# A nanobody against a DUF1987 domain-containing protein

A lysine projects from a loop beside the β-strands of the target, a DUF1987 domain-containing protein from Bacteroidota. In the starting model, a 116-residue nanobody met this lysine's charge with salt bridges and its backbone with hydrogen bonds. No binding measurements enter this account; every structure and outcome was computed.

Target sequence: MSRFHLASTDKTPEVLFDTEKGMLRIEGCSIHENAEGFFRPLIEQAEAYAKQPARITTVWIGLSYFNSSSSKYLLDLLKVMDEIHLSGAGQVEMEWHHASDDLDMEEAGADYRSLLEMPVRLVGDAKA

Starting nanobody: EVQLVESGGGLVQAGGSLGLSCSASGLTYPPIYMGWYRQAPGKQREFVARITTLGLTDYADTVKGRFTISRDNAKNTVYLQMNSLKPEDTAVYYCSSDRGIDGDYWGQGTLVTVSS

In silico complex, binder last:
Amino acid sequence: MSRFHLASTDKTPEVLFDTEKGMLRIEGCSIHENAEGFFRPLIEQAEAYAKQPARITTVWIGLSYFNSSSSKYLLDLLKVMDEIHLSGAGQVEMEWHHASDDLDMEEAGADYRSLLEMPVRLVGDAKA
Amino acid sequence: EVQLVESGGGLVQAGGSLGLSCSASGLTYPPIYMGWYRQAPGKQREFVARITTLGLTDYADTVKGRFTISRDNAKNTVYLQMNSLKPEDTAVYYCSSDRGIDGDYWGQGTLVTVSS
């Protein structure tokens, strides 16, 4: 089991996927025009992880902004995690972090929550 | 600076109970995981229990059913209730936390000795 880490860039978030601990963290901003190229490796790693997941998995999302292309692939990634929960292979939960005054990002989190069966907690941070 | 402080260690007879606590300070956000590891003399540090902010728990098979982990998110404090203690539970118990960012935090440890 390995730890996958991507440093953030101007257009892509930082990613940490620690399959031994059961932790997926995505923090920053996702505005790259080729969202598929960014997210596909993550989705593939999540699919491999789902075959033998940790007993609990936490997903931590803290995006200050993401474009519409990222929105689609982020959902695809989260659906892979949600399937771990739905199948009973492990317990999965998500924290969606947003700046406390960013109502649009709070609403985005609520929209994802409505599409997922795993528990999702929306967390307002002073500066997410 | 982040500090984790364990308390509650001591000497207890086999079959007895002991409660540990760990307070975290210097954190800007609640840790994703808080947990306990232990290290017996001459052995590697091993996982005991962990708990998420939403209350999901995970236990080592050797303690499941005897130990209970809980947490108070407002105080950033994690607790470990240890029941039906055995001499093999003797170890230094370390509190741990992980915020989902690079770098784990560890306490200095508290000694639990279980005598037969």

Numbering runs sequentially along each chain and follows no antibody scheme. Each mutant was made from the baseline, the best design up to that point, and compared with it.

## 1. T57H

Binder Thr57, in CDR2, only grazed target Ile56 and Gln91. The predicted effect of T57H on binding was neutral, and the baseline stood. Histidine merely brushed target Ile56, while binder Asp98 gained packing against target Met23. Position 57 seemed too peripheral for this exchange to matter.

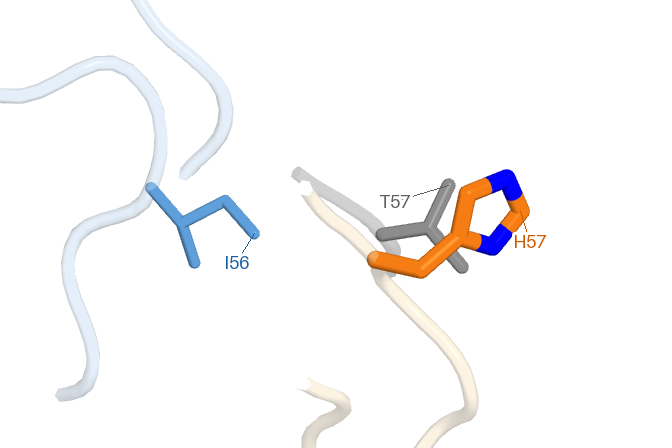
T57H beside target Ile56, with the old side chain gray, the new one orange and the target blue. Throughout, dashed lines are the polar contacts of just the one model drawn; the discussion ignores those that don't recur across predictions.

## 2. D104N

D104N removed the charge of binder Asp104, a CDR3 residue salt-bridged to the loop lysine, target Lys21. Predicted binding was essentially unaffected, and aspartate was retained. Asparagine made only glancing contact with the lysine, suggesting that this bridge contributed little net stability.

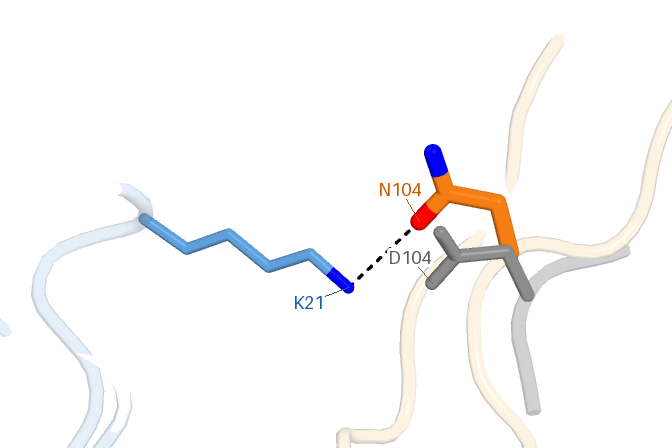
D104N beside target Lys21.

## 3. R50E

Binder Arg50, in CDR2, hydrogen-bonded to the backbone of target Lys21. Predicted binding by the R50E mutant trailed far behind the baseline, and no reliable complex emerged. Arginine can donate hydrogen bonds to backbone carbonyls, whereas the shorter, negative glutamate cannot, which may explain the loss.

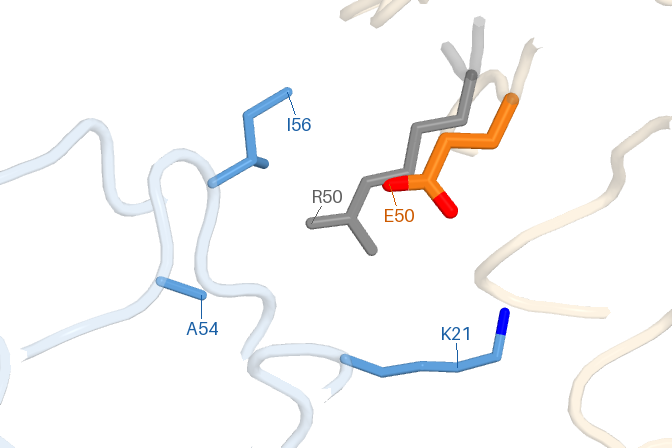
R50E with target Lys21, Ala54 and Ile56.

## 4. L54I/D102L

Binder Leu54, in CDR2, lay against target Glu93 and Arg121, while Asp102 in CDR3 had no lasting target contact. The L54I/D102L mutant's modelled engagement with the target faded sharply. It could not be placed with confidence, and neither mutation could be blamed individually.

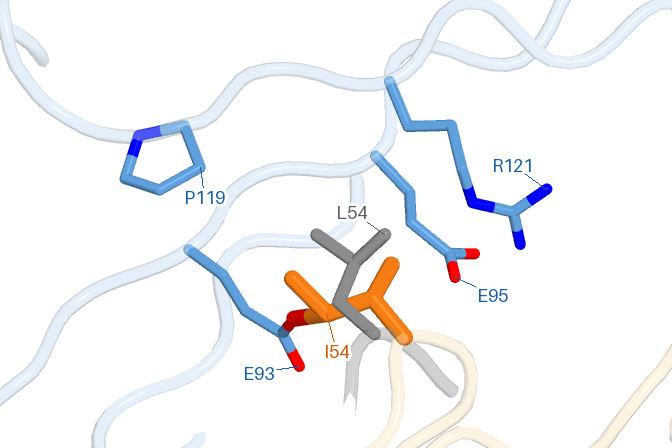
L54I with target Glu93, Glu95, Pro119 and Arg121.

## 5. I101F

Binder Ile101, in CDR3, rested against target Arg25. With I101F installed, the nanobody was predicted to be a superior binder, and it became the baseline. Phenylalanine kept the contact with target Arg25 and extended across His5, Glu14, Val15, Leu16 and Glu27. Its broad, flat ring probably covered strand surface beyond isoleucine's reach. Even charged residues offer such a ring somewhere to pack, along the hydrocarbon portions of their side chains.

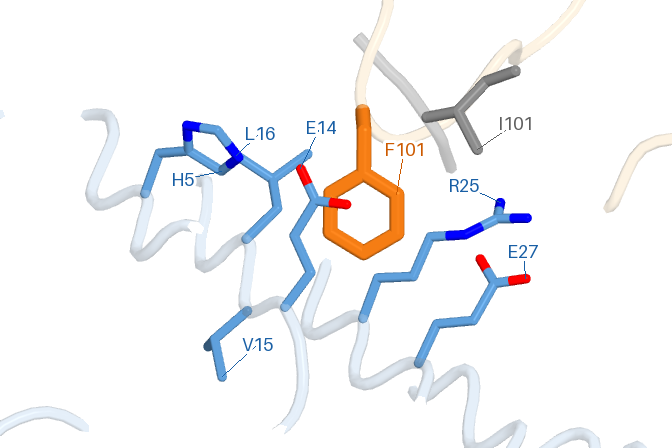
I101F with target His5, Glu14, Val15, Leu16, Arg25 and Glu27.

## 6. T53K/F101N

Binder Thr53, in CDR2, hydrogen-bonded to target Glu95, and binder Phe101 covered the patch around target Leu16. The computed effect of T53K/F101N was strongly unfavorable, leaving no dependable binding geometry. Loss of the ring, the threonine's bond or both could have been responsible. Placing a lysine near a glutamate did not rescue the pair.

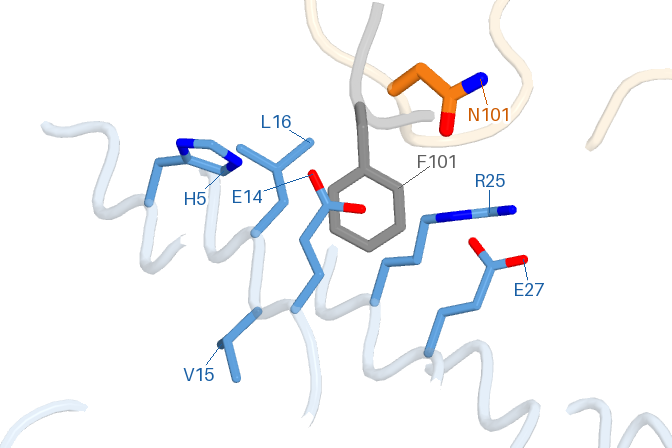
F101N with target His5, Glu14, Val15, Leu16, Arg25 and Glu27.

## 7. Y33L/T52I

Y33L/T52I replaced two hydroxyl-bearing binder residues. Tyr33, in CDR1, bonded to the backbone of target Lys21 and Gly22 and leaned on Met23 and Thr58; Thr52, in CDR2, bonded to target Glu93. Predicted binding was greatly diminished, with no credible pose. Neither aliphatic side chain could supply those hydrogen bonds, a plausible cause, though their effects were not separated.

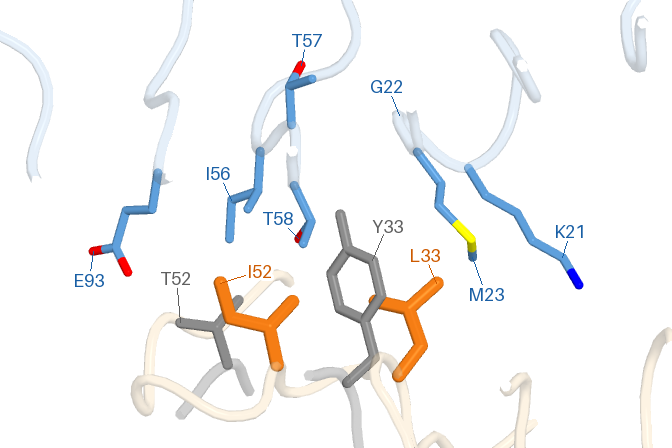
Y33L/T52I with target Lys21, Gly22, Met23, Ile56, Thr57, Thr58 and Glu93.

## 8. L54I/F101L

Binder Leu54 touched target Glu93, and binder Phe101 spanned the strands around target Leu16 and Arg25. Computed binding by the L54I/F101L mutant fell far short of the baseline, and its placement was uncertain. Leucine may have been a poor substitute for a flat ring, but L54I had also appeared in mutant 4 and remained equally suspect.

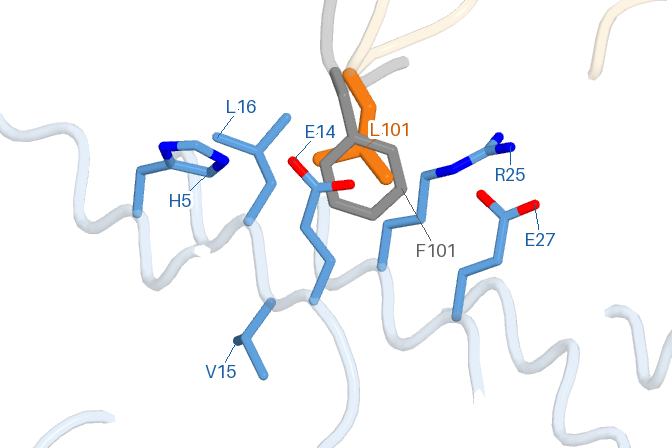
F101L with target His5, Glu14, Val15, Leu16, Arg25 and Glu27.

## 9. T52I/Y59S

In the binder's CDR2, Thr52 hydrogen-bonded to target Glu93, and the backbone of Tyr59 bonded to target Arg55. The T52I/Y59S mutant's predicted engagement weakened severely, yielding no trustworthy complex. Serine could in principle keep a backbone bond, so the missing threonine hydroxyl offered the simpler explanation, although a structural role for the tyrosine ring could not be excluded.

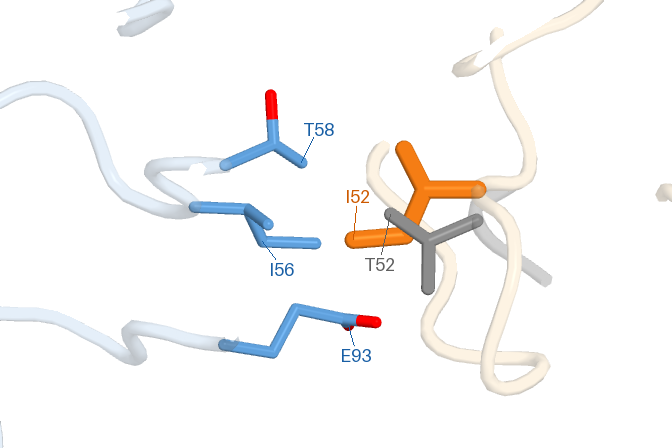
T52I with target Ile56, Thr58 and Glu93.

## 10. Y33F

Binder Tyr33 hydrogen-bonded to the backbone of target Lys21 and Gly22 while resting on Met23 and Thr58. With Y33F installed, the nanobody was expected to be an inferior binder. The ring still lay against target Met23 and Thr58, and also Ile56, but the hydrogen bonds were gone. Since only the hydroxyl had been removed, those bonds probably accounted for tyrosine's advantage.

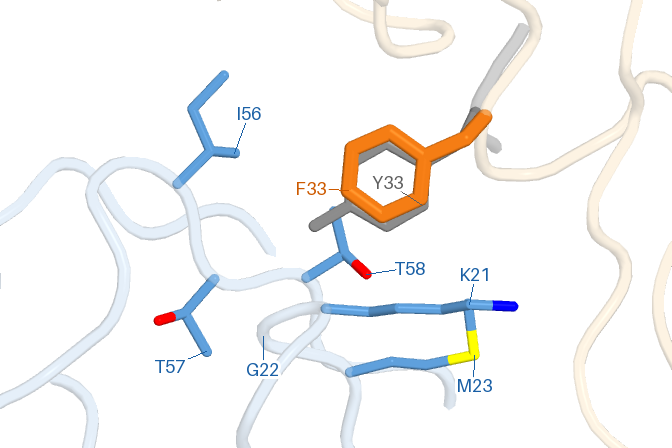
Y33F with target Lys21, Gly22, Met23, Ile56, Thr57 and Thr58.

## 11. R50Q

In this baseline, binder Arg50 bonded to the backbone of both target Lys21 and Ile56. The predicted effect of R50Q was highly unfavorable, and no convincing arrangement was found. Glutamine is neutral and can donate hydrogen bonds, so the position appeared to need arginine's reach, positive charge or both.

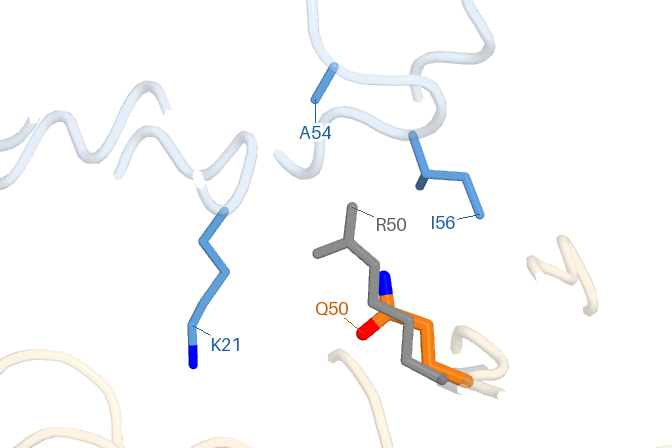
R50Q with target Lys21, Ala54 and Ile56.

## 12. F101P

F101P replaced the binder ring that covered target His5, Glu14, Val15, Leu16, Arg25 and Glu27. Modelled binding was diminished. Proline only skimmed target His5 and Glu14. Elsewhere, binder Arg50 lost its bond to target Lys21, and binder Leu56 its packing against target Gln91. A new salt bridge from binder Arg99 to target Glu27 apparently could not repay these losses.

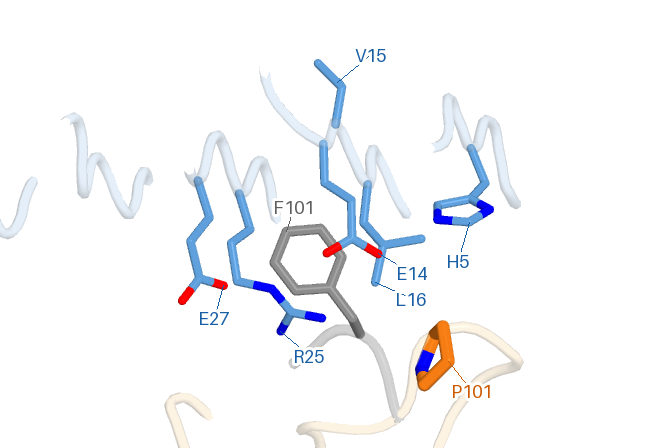
F101P with target His5, Glu14, Val15, Leu16, Arg25 and Glu27.

## 13. R50D/L56F

Binder Arg50 held the target backbone at Lys21 and Ile56, while binder Leu56, also in CDR2, sat against target Ile56, Gln91 and Glu93. Predicted binding by the R50D/L56F mutant lagged far behind the baseline, without a settled pose. Given the earlier replacements of Arg50, its loss was probably sufficient, leaving the effect of L56F unknown.

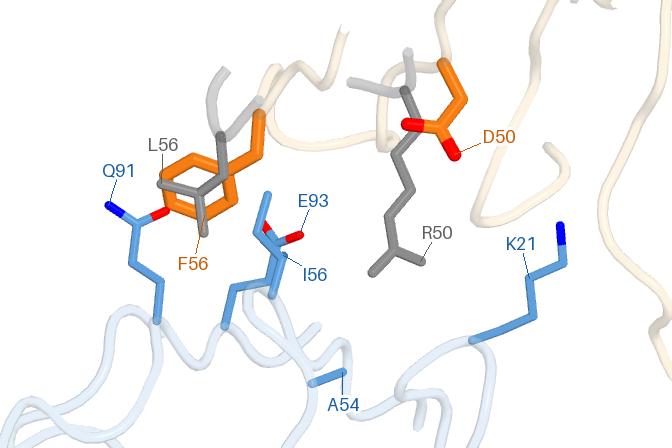
R50D/L56F with target Lys21, Ala54, Ile56, Gln91 and Glu93.

## 14. L56I

L56I moved the branch point of binder Leu56, which contacted target Ile56, Gln91 and Glu93. The mutant's predicted engagement intensified, and L56I joined I101F in the baseline. Isoleucine stayed against target Ile56 and Gln91 but withdrew from Glu93, which gained a hydrogen bond from binder Thr53. The altered shape may have freed the glutamate for a polar partner.

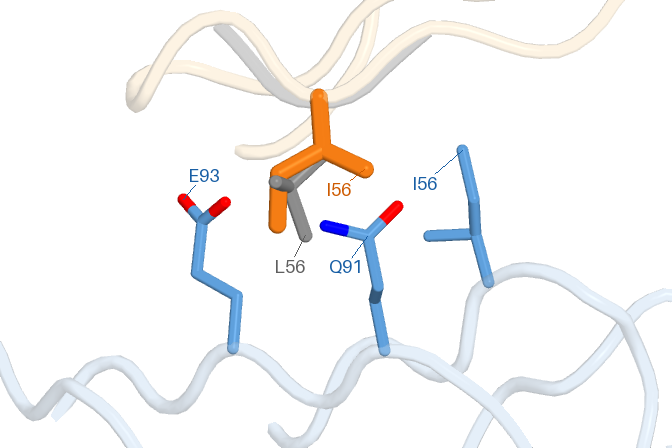
Binder mutation L56I with target Ile56, Gln91 and Glu93.

## 15. Y33F

In the updated baseline, binder Tyr33 hydrogen-bonded to target Lys21 and pressed against both Lys21 and Met23. With Y33F installed here, the nanobody was predicted to be a far poorer binder, and it could not be positioned reliably. The hydroxyl thus appeared important in both backgrounds, even though its modelled bonds differed.

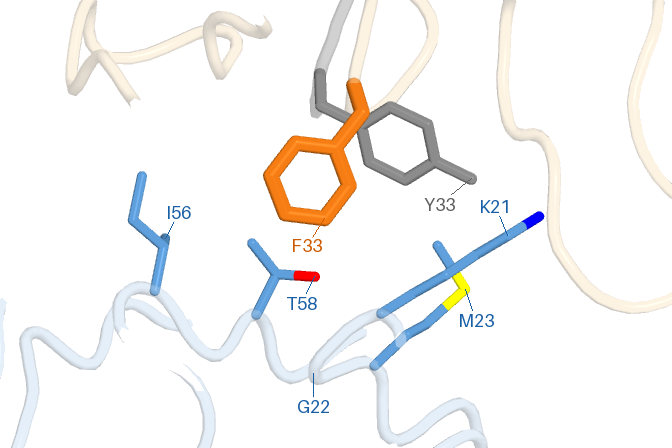
Y33F with target Lys21, Gly22, Met23, Ile56 and Thr58.

## 16. D104E

Binder Asp104 still formed its salt bridge with target Lys21. The computed effect of D104E was strongly unfavorable, although glutamate preserved the bridge. Binder Tyr33 exchanged its bond to target Lys21 for bonds to the backbone of Lys21 and Gly22. Binder Ile32 traded target Glu95 for Met23, and binder Tyr29 lost target Val123. The longer acid may have displaced the nanobody, but these contacts did not clearly explain so large a penalty.

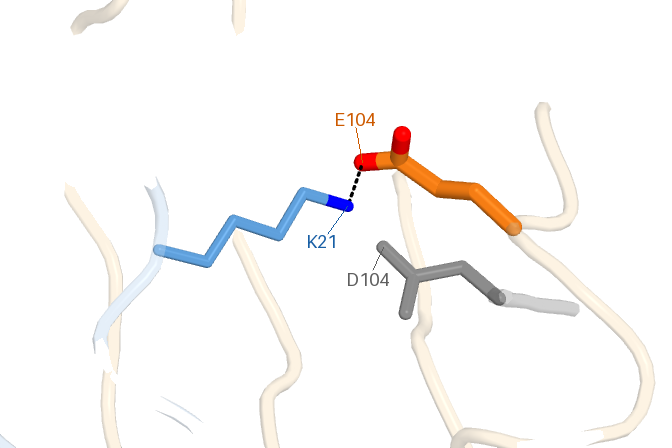
D104E beside target Lys21.

## 17. L54F/I56N

Binder Leu54 lay against target Glu93, Pro119 and Arg121, with its backbone bonded to Glu93; binder Ile56 touched target Ile56 and Gln91. Predicted binding by the L54F/I56N mutant surpassed that of the baseline, and both mutations were kept.

Phe54 extended the packing to target Met94 and Val120, though the backbone bond disappeared. Asn56 rested against target Ile56 and Glu93 and hydrogen-bonded to the latter. Meanwhile, binder Thr53 lost its bond to target Glu93, and binder Tyr33 its packing against target Lys21. Wider aromatic coverage and a new partner for the glutamate could each have helped, but neither mutation was examined alone.

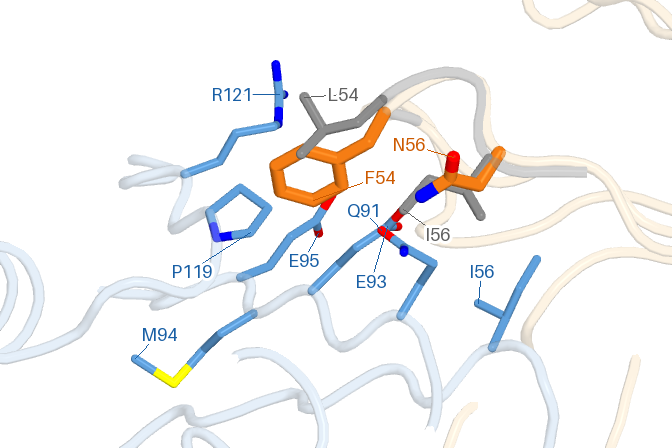
L54F/I56N with target Ile56, Gln91, Glu93, Met94, Glu95, Pro119 and Arg121.

## What the target wants from a binder

The best design carried L54F/L56N/I101F relative to the start. It was predicted to bind far better than the starting nanobody, through a confidently modelled interface.

Final nanobody: EVQLVESGGGLVQAGGSLGLSCSASGLTYPPIYMGWYRQAPGKQREFVARITTFGNTDYADTVKGRFTISRDNAKNTVYLQMNSLKPEDTAVYYCSSDRGFDGDYWGQGTLVTVSS

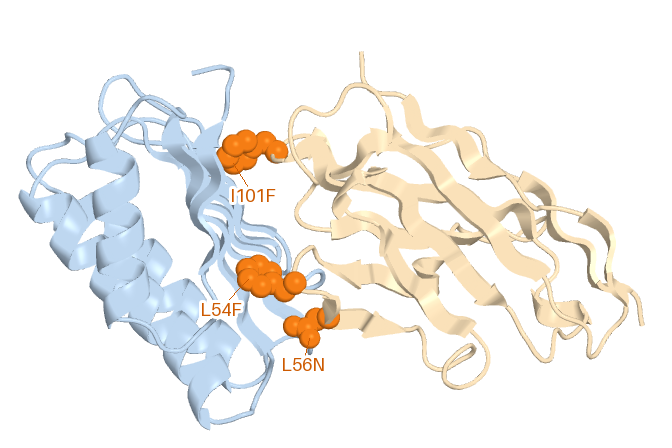
The final complex, with the target pale blue, the binder pale orange and the side chains changed by L54F/L56N/I101F as orange spheres.

The predictions favored aromatic packing on the strands combined with specific hydrogen bonds. Phenylalanine at binder position 101, over the target patch around Leu16 and Arg25, had the clearest support. Phe54, near target Pro119 and Arg121, was favored together with Asn56, while isoleucine at 56 improved on leucine by itself.

At the target's Lys21 loop, the models preferred the long, cationic donor of binder Arg50 and the hydroxyl of Tyr33. The small hydroxyl side chains of binder Thr52 and Thr53 appeared to suit target Glu93 and Glu95, although they were changed only in double mutants. Binder Asp58, Asp98 and Asp104 paired with target Arg55, Arg25 and Lys21, respectively, and binder Tyr29 and Ile32 added packing; of these, only Asp104 was varied.

The predictions argued against replacing Arg50, removing the Tyr33 hydroxyl or giving up the aromatic ring at 101, and less directly against isoleucine at 52 or 54. At 104, length seemed to matter more than charge, albeit on different baselines: asparagine was tolerated, whereas glutamate sharply reduced predicted binding.